The target was the Pathogenicity locus protein.

Target sequence: MESIPGVGKSIAQDLRDIGINRLDDFKKQEPEDMYSRLTVLRGHHIDRCVLYVFRCAVYYASGEKHDPELLKWWNWKDNRV

Starting nanobody, numbered sequentially along the chain: EVQLVESGGGLVQPGGSLRLSCAASGFIFSFYDMGWFRQAPGQEREFVAAIDDFEGETDYSDSAEGRFTISRDNAKNTVYLQMNSLKPEDTGVYFCARLSLVPRRYRPYVWGQGTQVTVSS

This is the structural model for those sequences.
């Protein structure tokens, strides 16, 4: 879990709290749904950078070959294209 | 239950205008990118327009650019498509969709039922 770019102890706990405990659990996840569930669970606004880390994490888990620039979680902000 | 319900389709003459609406329920609408797709008879669904959840930035297909305008009203949980200068080629079923950026930009993953738009003289 913490091998994923941008996932430290805090975000790893966030992922466990929404039911994501291992890399294979990402295969059916949408980052926006993860962010929404976390926001509801916490009952307050979650820093949008967490959404960018979630996008990066789902991308990281999606295959073996990755664009190195897309493993930098800050490149998943809303206007990256 | 997540639902997207389109309305506002109909029959219109070439050069006319229509405004489509998509009412969303069952999710926090303001957290999601939204888009419009269309399907002509015998064709696959094609991208028409998208609007992001962050700053309301928009993107359009080549055929829609300059004629169609996507907008959203987060207070009403509604996304709109204003279609101007309609052509017979615009005829089809128009679908509202909830979008993701991963693995590709504007990937649809939740669909509405569609609304028919017919442009005929």
């Amino acid at each position: 879990m913490e091998s994923i770019p941008g996932v430290g102890k805090s975000i790893a706990q966030d992922l466990r709290d929404i039911g994501i405990n291992r890399l294979d659990d990402f295969k059916k996840q949408e980052p926006e749904d993860m962010y929404s569930r976390l926001t509801v669970l916490r009952g307050h606004h979650i820093d949008r950078c967490v959404l960018y880390v979630f996008r990066c994490a789902v991308y990281y888990a999606s295959g073996e070959k990755h664009d190195p620039e897309l493993l930098k979680w800050w490149n998943w902000k809303d206007n990256r294209v | 239950e997540v639902q997207l319900v389109e309305s506002g389709g109909g029959l219109v003459q070439p050069g006319g205008s229509l405004r489509l609406s998509c009412a969303a329920s069952g999710f926090i609408f303001s957290f999601y990118d939204m888009g419009w797709f269309r399907q002509a008879p015998g064709q696959e669904r094609e991208f028409v327009a998208a609007i992001d959840d962050f700053e309301g930035e928009t993107d359009y297909s080549d055929s829609a650019e300059g004629r169609f305008t996507i907008s959203r009203d987060n207070a009403k949980n509604t996304v709109y498509l204003q279609m101007n200068s309609l052509k017979p080629e615009d005829t089809g079923v128009y679908f509202c969709a909830r979008l993701s950026l991963v693995p590709r930009r504007y990937r649809p993953y939740v669909w509405g039922q569609g609304t028919q738009v017919t442009v005929s003289s």

All structures and binding changes described here were predicted by a computational model, not observed.

## Mutant 1

With Arg107→Glu, the nanobody was predicted to fall behind the starting sequence, which remained the working design. Arg107, in CDR3, had formed a salt bridge with target Glu30. The mutant could not be placed reliably, probably because the change set two negative charges together.

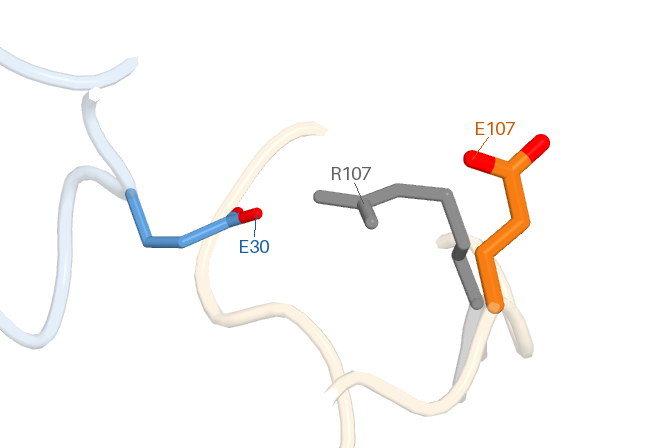
Arg107→Glu laid onto the earlier pose beside target Glu30, with the old side chain gray, the new one orange and target residues blue. Throughout, dashed lines are the polar contacts of just the one model drawn; the description keeps to bonds found in a majority of the models.

## Mutant 2

The binding prediction for Asp53→Trp was a loss. This CDR2 aspartate had paired with target Arg48 while lying near the like-charged Asp78. No dependable pose emerged with tryptophan, suggesting that the lost salt bridge or added bulk outweighed any relief of repulsion.

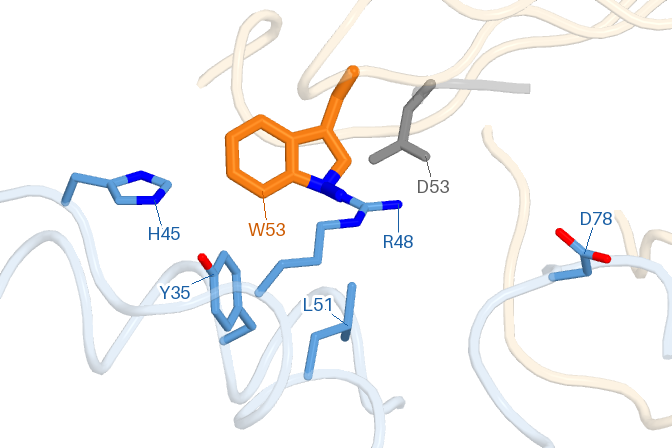
Asp53→Trp among target Tyr35, His45, Arg48, Leu51 and Asp78.

## Mutant 3

The Arg105→Gly mutant showed a computed gain in affinity and became the working design. Arg105 had rested against target Val81, whereas glycine made no steady contact. Elsewhere in CDR3, Leu101 gained target Asp78 and Val81, Pro103 reached target Tyr59, and Val102 left target Pro31, Arg55 and Val58. The benefit may have come from this repacking of the loop.

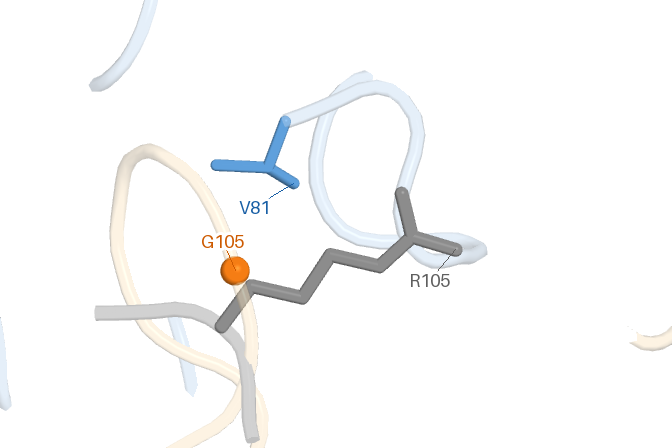
Arg105→Gly beside target Val81.

## Mutant 4

Ile28→Ala was expected to lower affinity and was dropped. Ile28, in CDR1, had only grazed target Ser36 and Val40, yet the mutant's placement was uncertain. Such light contacts did not explain the loss.

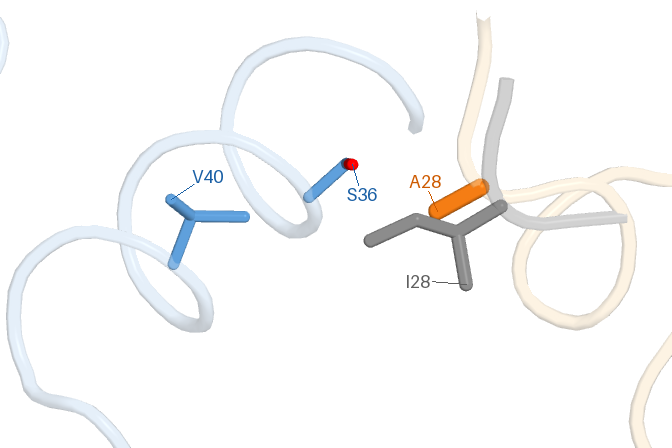
Ile28→Ala near target Ser36 and Val40.

## Mutant 5

In modelled binding, Phe54→Gln with Arg107→Asp was a large step backward. Phe54, in CDR2, had lain against target Arg48 and Lys77, whose long side chains suit an aromatic ring, and Arg107 had paired with target Glu30. The model found no convincing complex, and either the missing ring or the reversed charge could have been responsible.

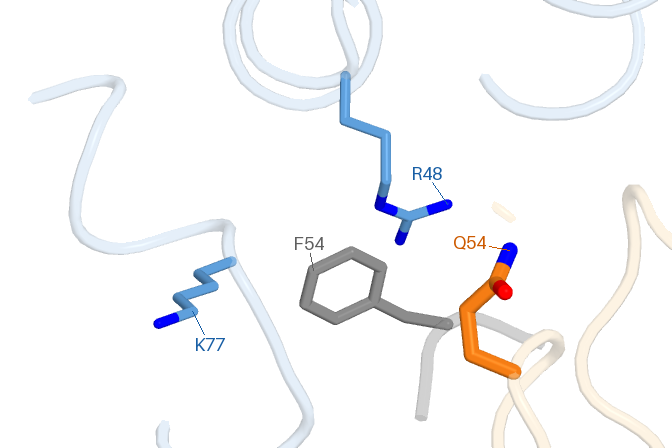
Phe54→Gln laid onto the earlier pose, with target Arg48 and Lys77.

## Mutant 6

Phe31→Tyr and Leu101→Lys together were predicted to make the nanobody bind worse. Phe31, in CDR1, had touched target Ser36 and Thr39. Leu101 had made a backbone hydrogen bond to target Glu32 and nestled among Arg55, Trp76, Asp78, Asn79 and Val81. The new pose was unresolved; burying a lysine was plausibly costly, but the two changes were not separated.

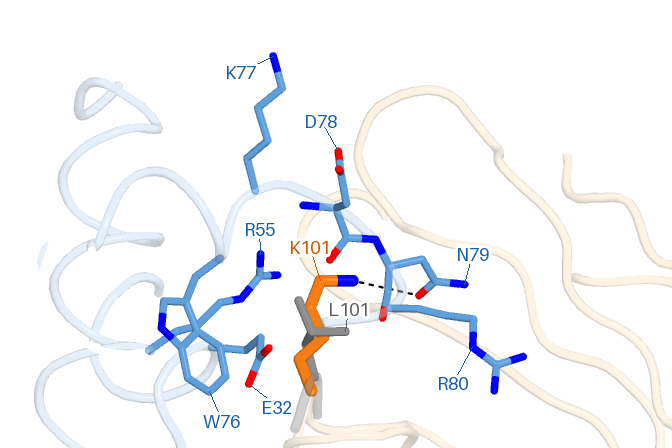
Leu101→Lys amid target Glu32, Arg55 and Trp76 through Arg80.

## Mutant 7

With Phe31→Leu and Glu57→Arg, the mutant was predicted to outperform the working design, and both changes were carried forward. Leu31 kept target Ser36 but lost Thr39. In CDR2, Glu57 had lacked a steady partner, whereas Arg57 formed a salt bridge with target Asp78. Binder Tyr32 also gained target Ser36, and Leu101 lost target Val81. The new charge pair was a plausible cause, although neither change was tested alone.

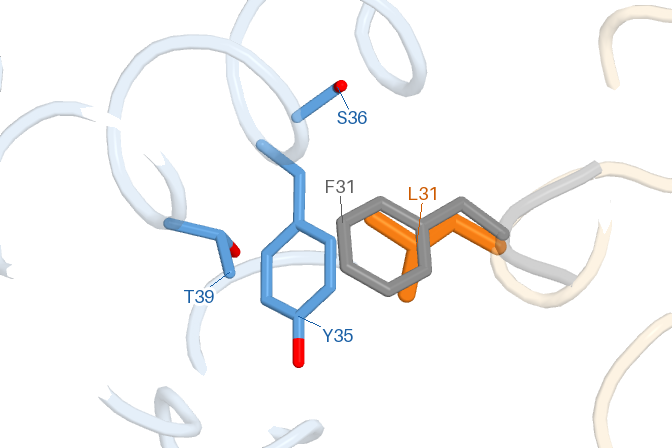
Phe31→Leu beside target Tyr35, Ser36 and Thr39.

## Mutant 8

The prediction for Tyr109→Arg was a large loss of binding. This CDR3 tyrosine had packed against target Glu30 and Asp33 and hydrogen-bonded to the latter. Arginine gave no reliable pose despite its complementary charge, suggesting that the ring's shape and hydroxyl mattered more.

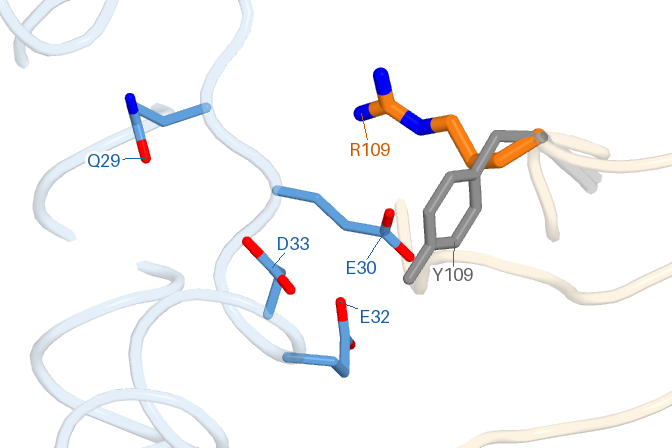
Tyr109→Arg with target Gln29, Glu30, Glu32 and Asp33.

## Mutant 9

The mutant combining Phe54→Tyr and Tyr109→Arg showed a large drop in computed affinity. Tyr54 kept target Arg48 but lost Lys77, while Arg109 kept target Glu30 but lost Asp33. Among other shifts, binder Arg98 gained a salt bridge to target Glu30, and binder Asp33 lost one to target Arg55. Given its effect alone, Tyr109→Arg probably sufficed to explain the drop.

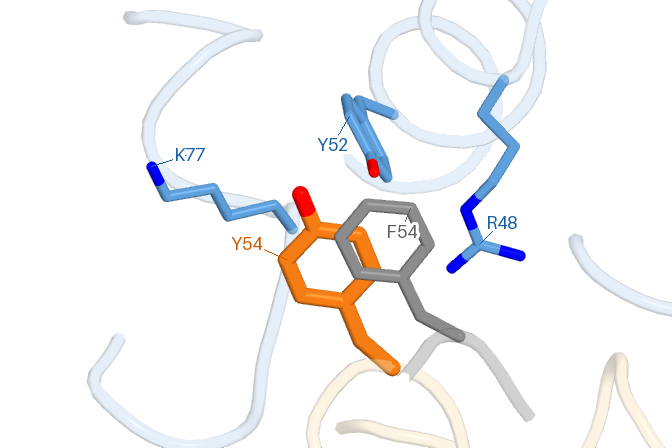
Phe54→Tyr with target Arg48, Tyr52 and Lys77.

## Mutant 10

Tyr32→Arg was expected to lower affinity sharply. Tyr32, in CDR1, had leaned on target Glu32 and Ser36 and hydrogen-bonded to target Asp33. The mutant could not be positioned with confidence. Again, a positive charge seemed a poor substitute for tyrosine on this acidic helix.

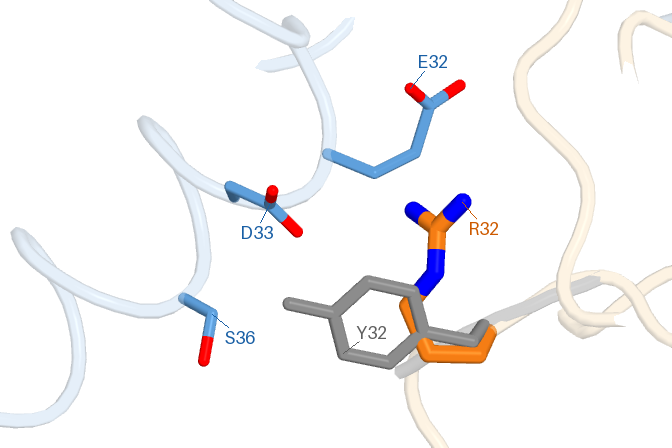
Tyr32→Arg laid onto the earlier pose, with target Glu32, Asp33 and Ser36.

## Mutant 11

In predicted binding, Phe54→Tyr alone was neither a clear gain nor a loss, and the working design kept phenylalanine. Tyr54 held target Arg48 but lost Lys77, while binder Tyr106 gained a hydrogen bond to target Asn79. Either aromatic ring apparently served here.

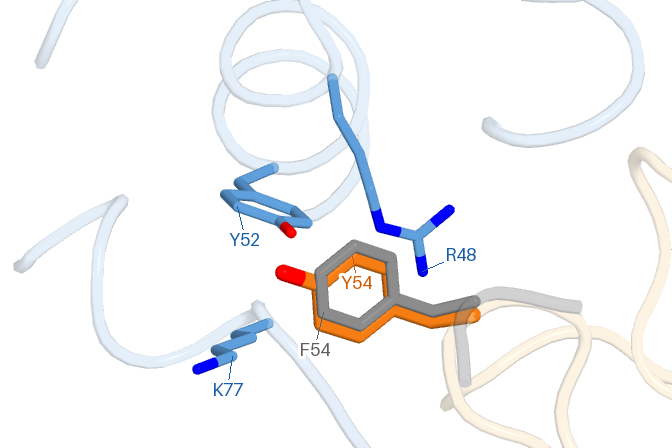
Phe54→Tyr beside target Arg48, Tyr52 and Lys77.

## Mutant 12

Tyr32→Phe with Arg57→Thr made the modelled binding far worse, leaving no trustworthy pose. Phenylalanine lacked the hydroxyl to bond with target Asp33, and threonine could not form the salt bridge to target Asp78. Either loss, or both, could have mattered.

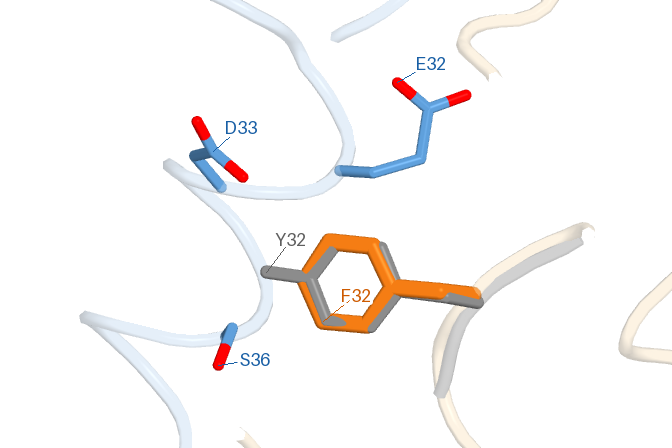
Tyr32→Phe with target Glu32, Asp33 and Ser36.

## Mutant 13

Against Leu101→Val, the working design remained the better predicted binder. Valine preserved the backbone hydrogen bond to target Glu32 and the packing against Arg55 and Asn79, but lost Trp76 and Asp78. Binder Phe54 also lost target Lys77. The shorter side chain probably underfilled the site.

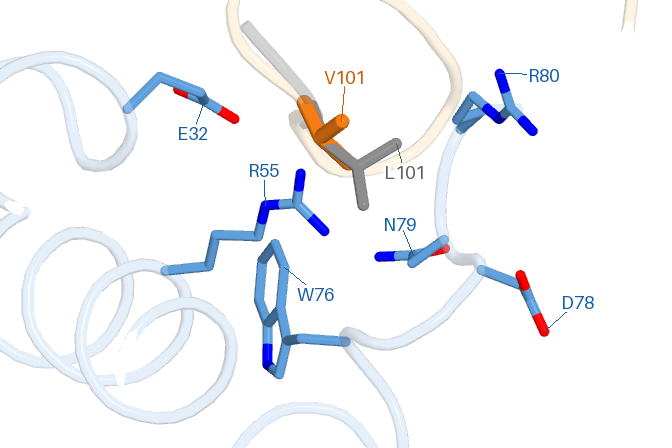
Leu101→Val among target Glu32, Arg55, Trp76, Asp78, Asn79 and Arg80.

## Mutant 14

The forecast for Leu101→Glu was a large loss of binding, with no settled pose. Where leucine had packed against target Trp76, glutamate would bring a negative charge close to target Glu32 and Asp78. Burial and repulsion probably both counted against it.

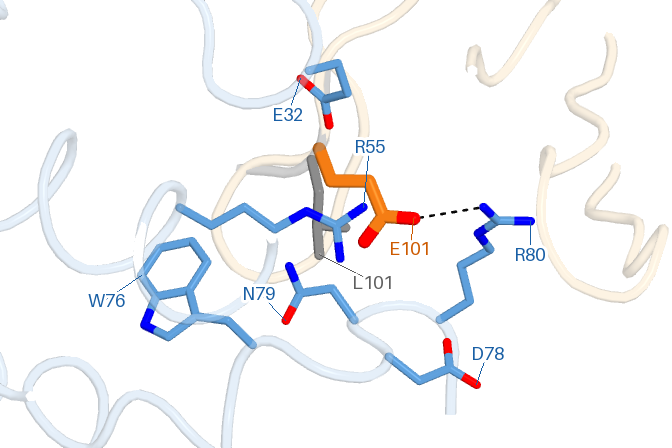
Leu101→Glu among target Glu32, Arg55, Trp76, Asp78, Asn79 and Arg80.

## Mutant 15

The mutant carrying Tyr32→Arg and Phe54→Tyr had a much lower computed affinity, and its placement was unclear. Singly, the first change had been very damaging and the second about neutral. The likely cause was therefore the removal of Tyr32 from target Glu32, Asp33 and Ser36.

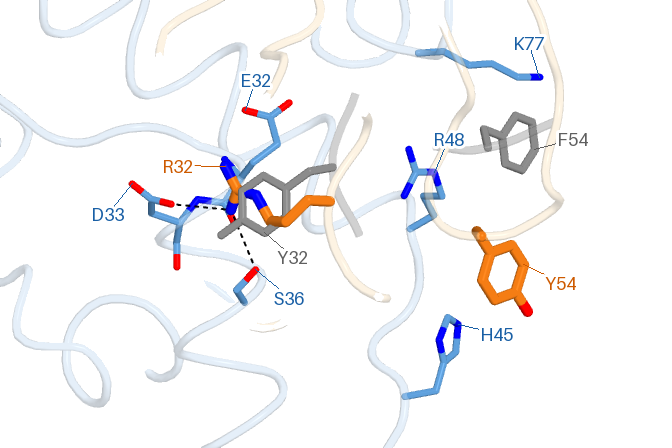
Tyr32→Arg and Phe54→Tyr with target Glu32, Asp33, Ser36, His45, Arg48 and Lys77.

## Mutant 16

Tyr106→Leu and Tyr109→Gln, both in CDR3, were together expected to lower affinity greatly. Tyr106 had rested on target Asn79, and Tyr109 on target Glu30 and Asp33. The new contacts could not be assigned. The result fitted a need for tyrosine at position 109, although position 106 may have contributed.

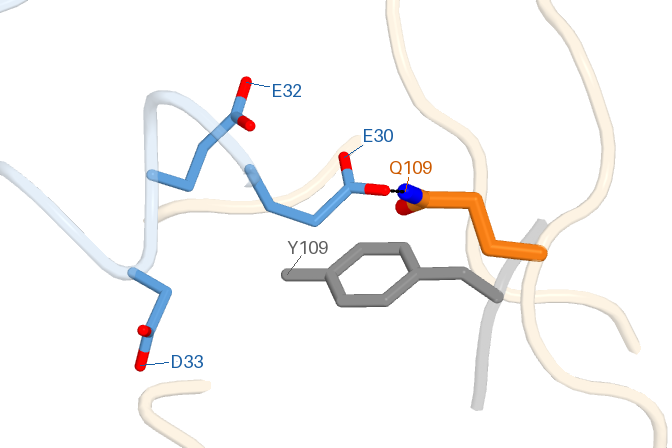
Tyr109→Gln beside target Glu30, Glu32 and Asp33.

## Mutant 17

In predicted binding, Asp33→Thr with Gly105→Arg was a large improvement, and this mutant became the working design. Binder Asp33, in CDR1, had formed a salt bridge with target Arg55 but sat close to target Glu32; threonine made no steady contact. Gly105 had made a backbone hydrogen bond to target Asn79, which the restored arginine only brushed. Binder Tyr32 gained packing against target Asp33.

Relief of repulsion from target Glu32 may have outweighed the lost bonds. The earlier gain on removing Arg105 favored this reading, but neither change was isolated in this background.

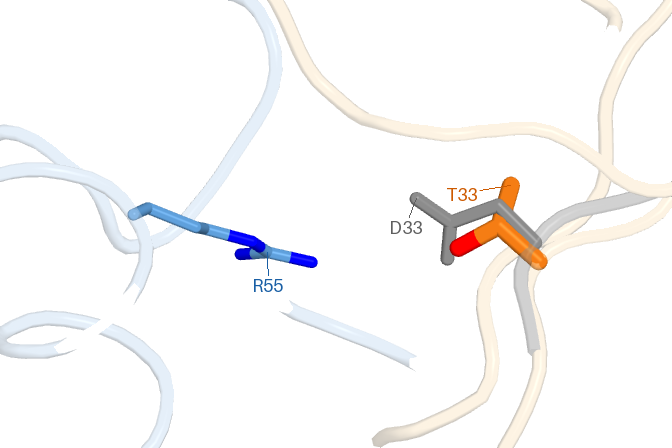
Binder Asp33→Thr beside target Arg55.

## Mutant 18

Arg107→Glu, now made in the updated working design, was predicted to make binding far worse. Arg107 had still paired with target Glu30, and reversing its charge again left no credible pose. The intervening changes had apparently not made an acid tolerable there.

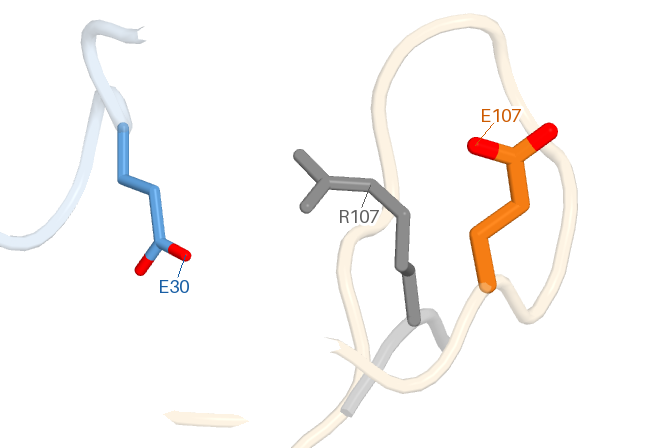
Arg107→Glu beside target Glu30.

## What the predictions favored

The best design was mutant 17, predicted to bind far better than the start. It carried Phe31→Leu, Asp33→Thr and Glu57→Arg, with position 105 back at arginine.

Final sequence: EVQLVESGGGLVQPGGSLRLSCAASGFIFSLYTMGWFRQAPGQEREFVAAIDDFEGRTDYSDSAEGRFTISRDNAKNTVYLQMNSLKPEDTGVYFCARLSLVPRRYRPYVWGQGTQVTVSS

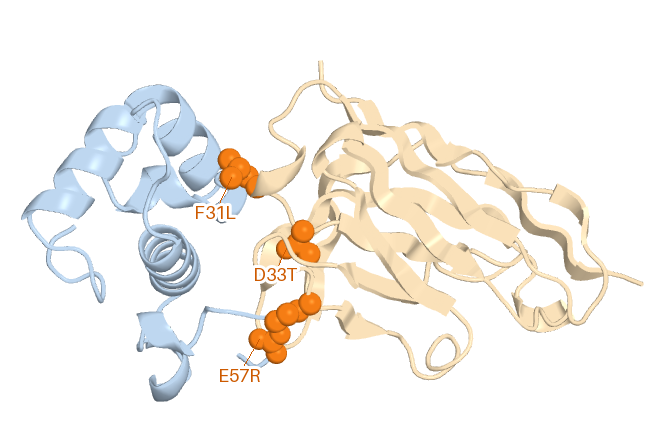
The final complex, with the target pale blue, the binder pale orange and side chains that differ from the start as orange spheres.

Facing the target's acidic Glu30, Glu32 and Asp33, the predictions favored hydrogen-bonding tyrosines at binder positions 32 and 109 and arginine at 107. Binder Arg98 and Ser100 also bonded to this patch but were never varied. Position 101 did best with leucine, nonpolar and long enough to reach target Trp76. Target Arg48 was best met by aspartate at 53 and either phenylalanine or tyrosine at 54. Leucine at 31, neutral threonine at 33 and arginine at 57, opposite target Asp78, were supported only through paired changes.

The predictions disfavored an acid at 107, a charged or shorter side chain at 101, tryptophan at 53 and alanine at 28. They weighed strongly against replacing binder Tyr32 or Tyr109, even with an arginine that complemented the target's charge.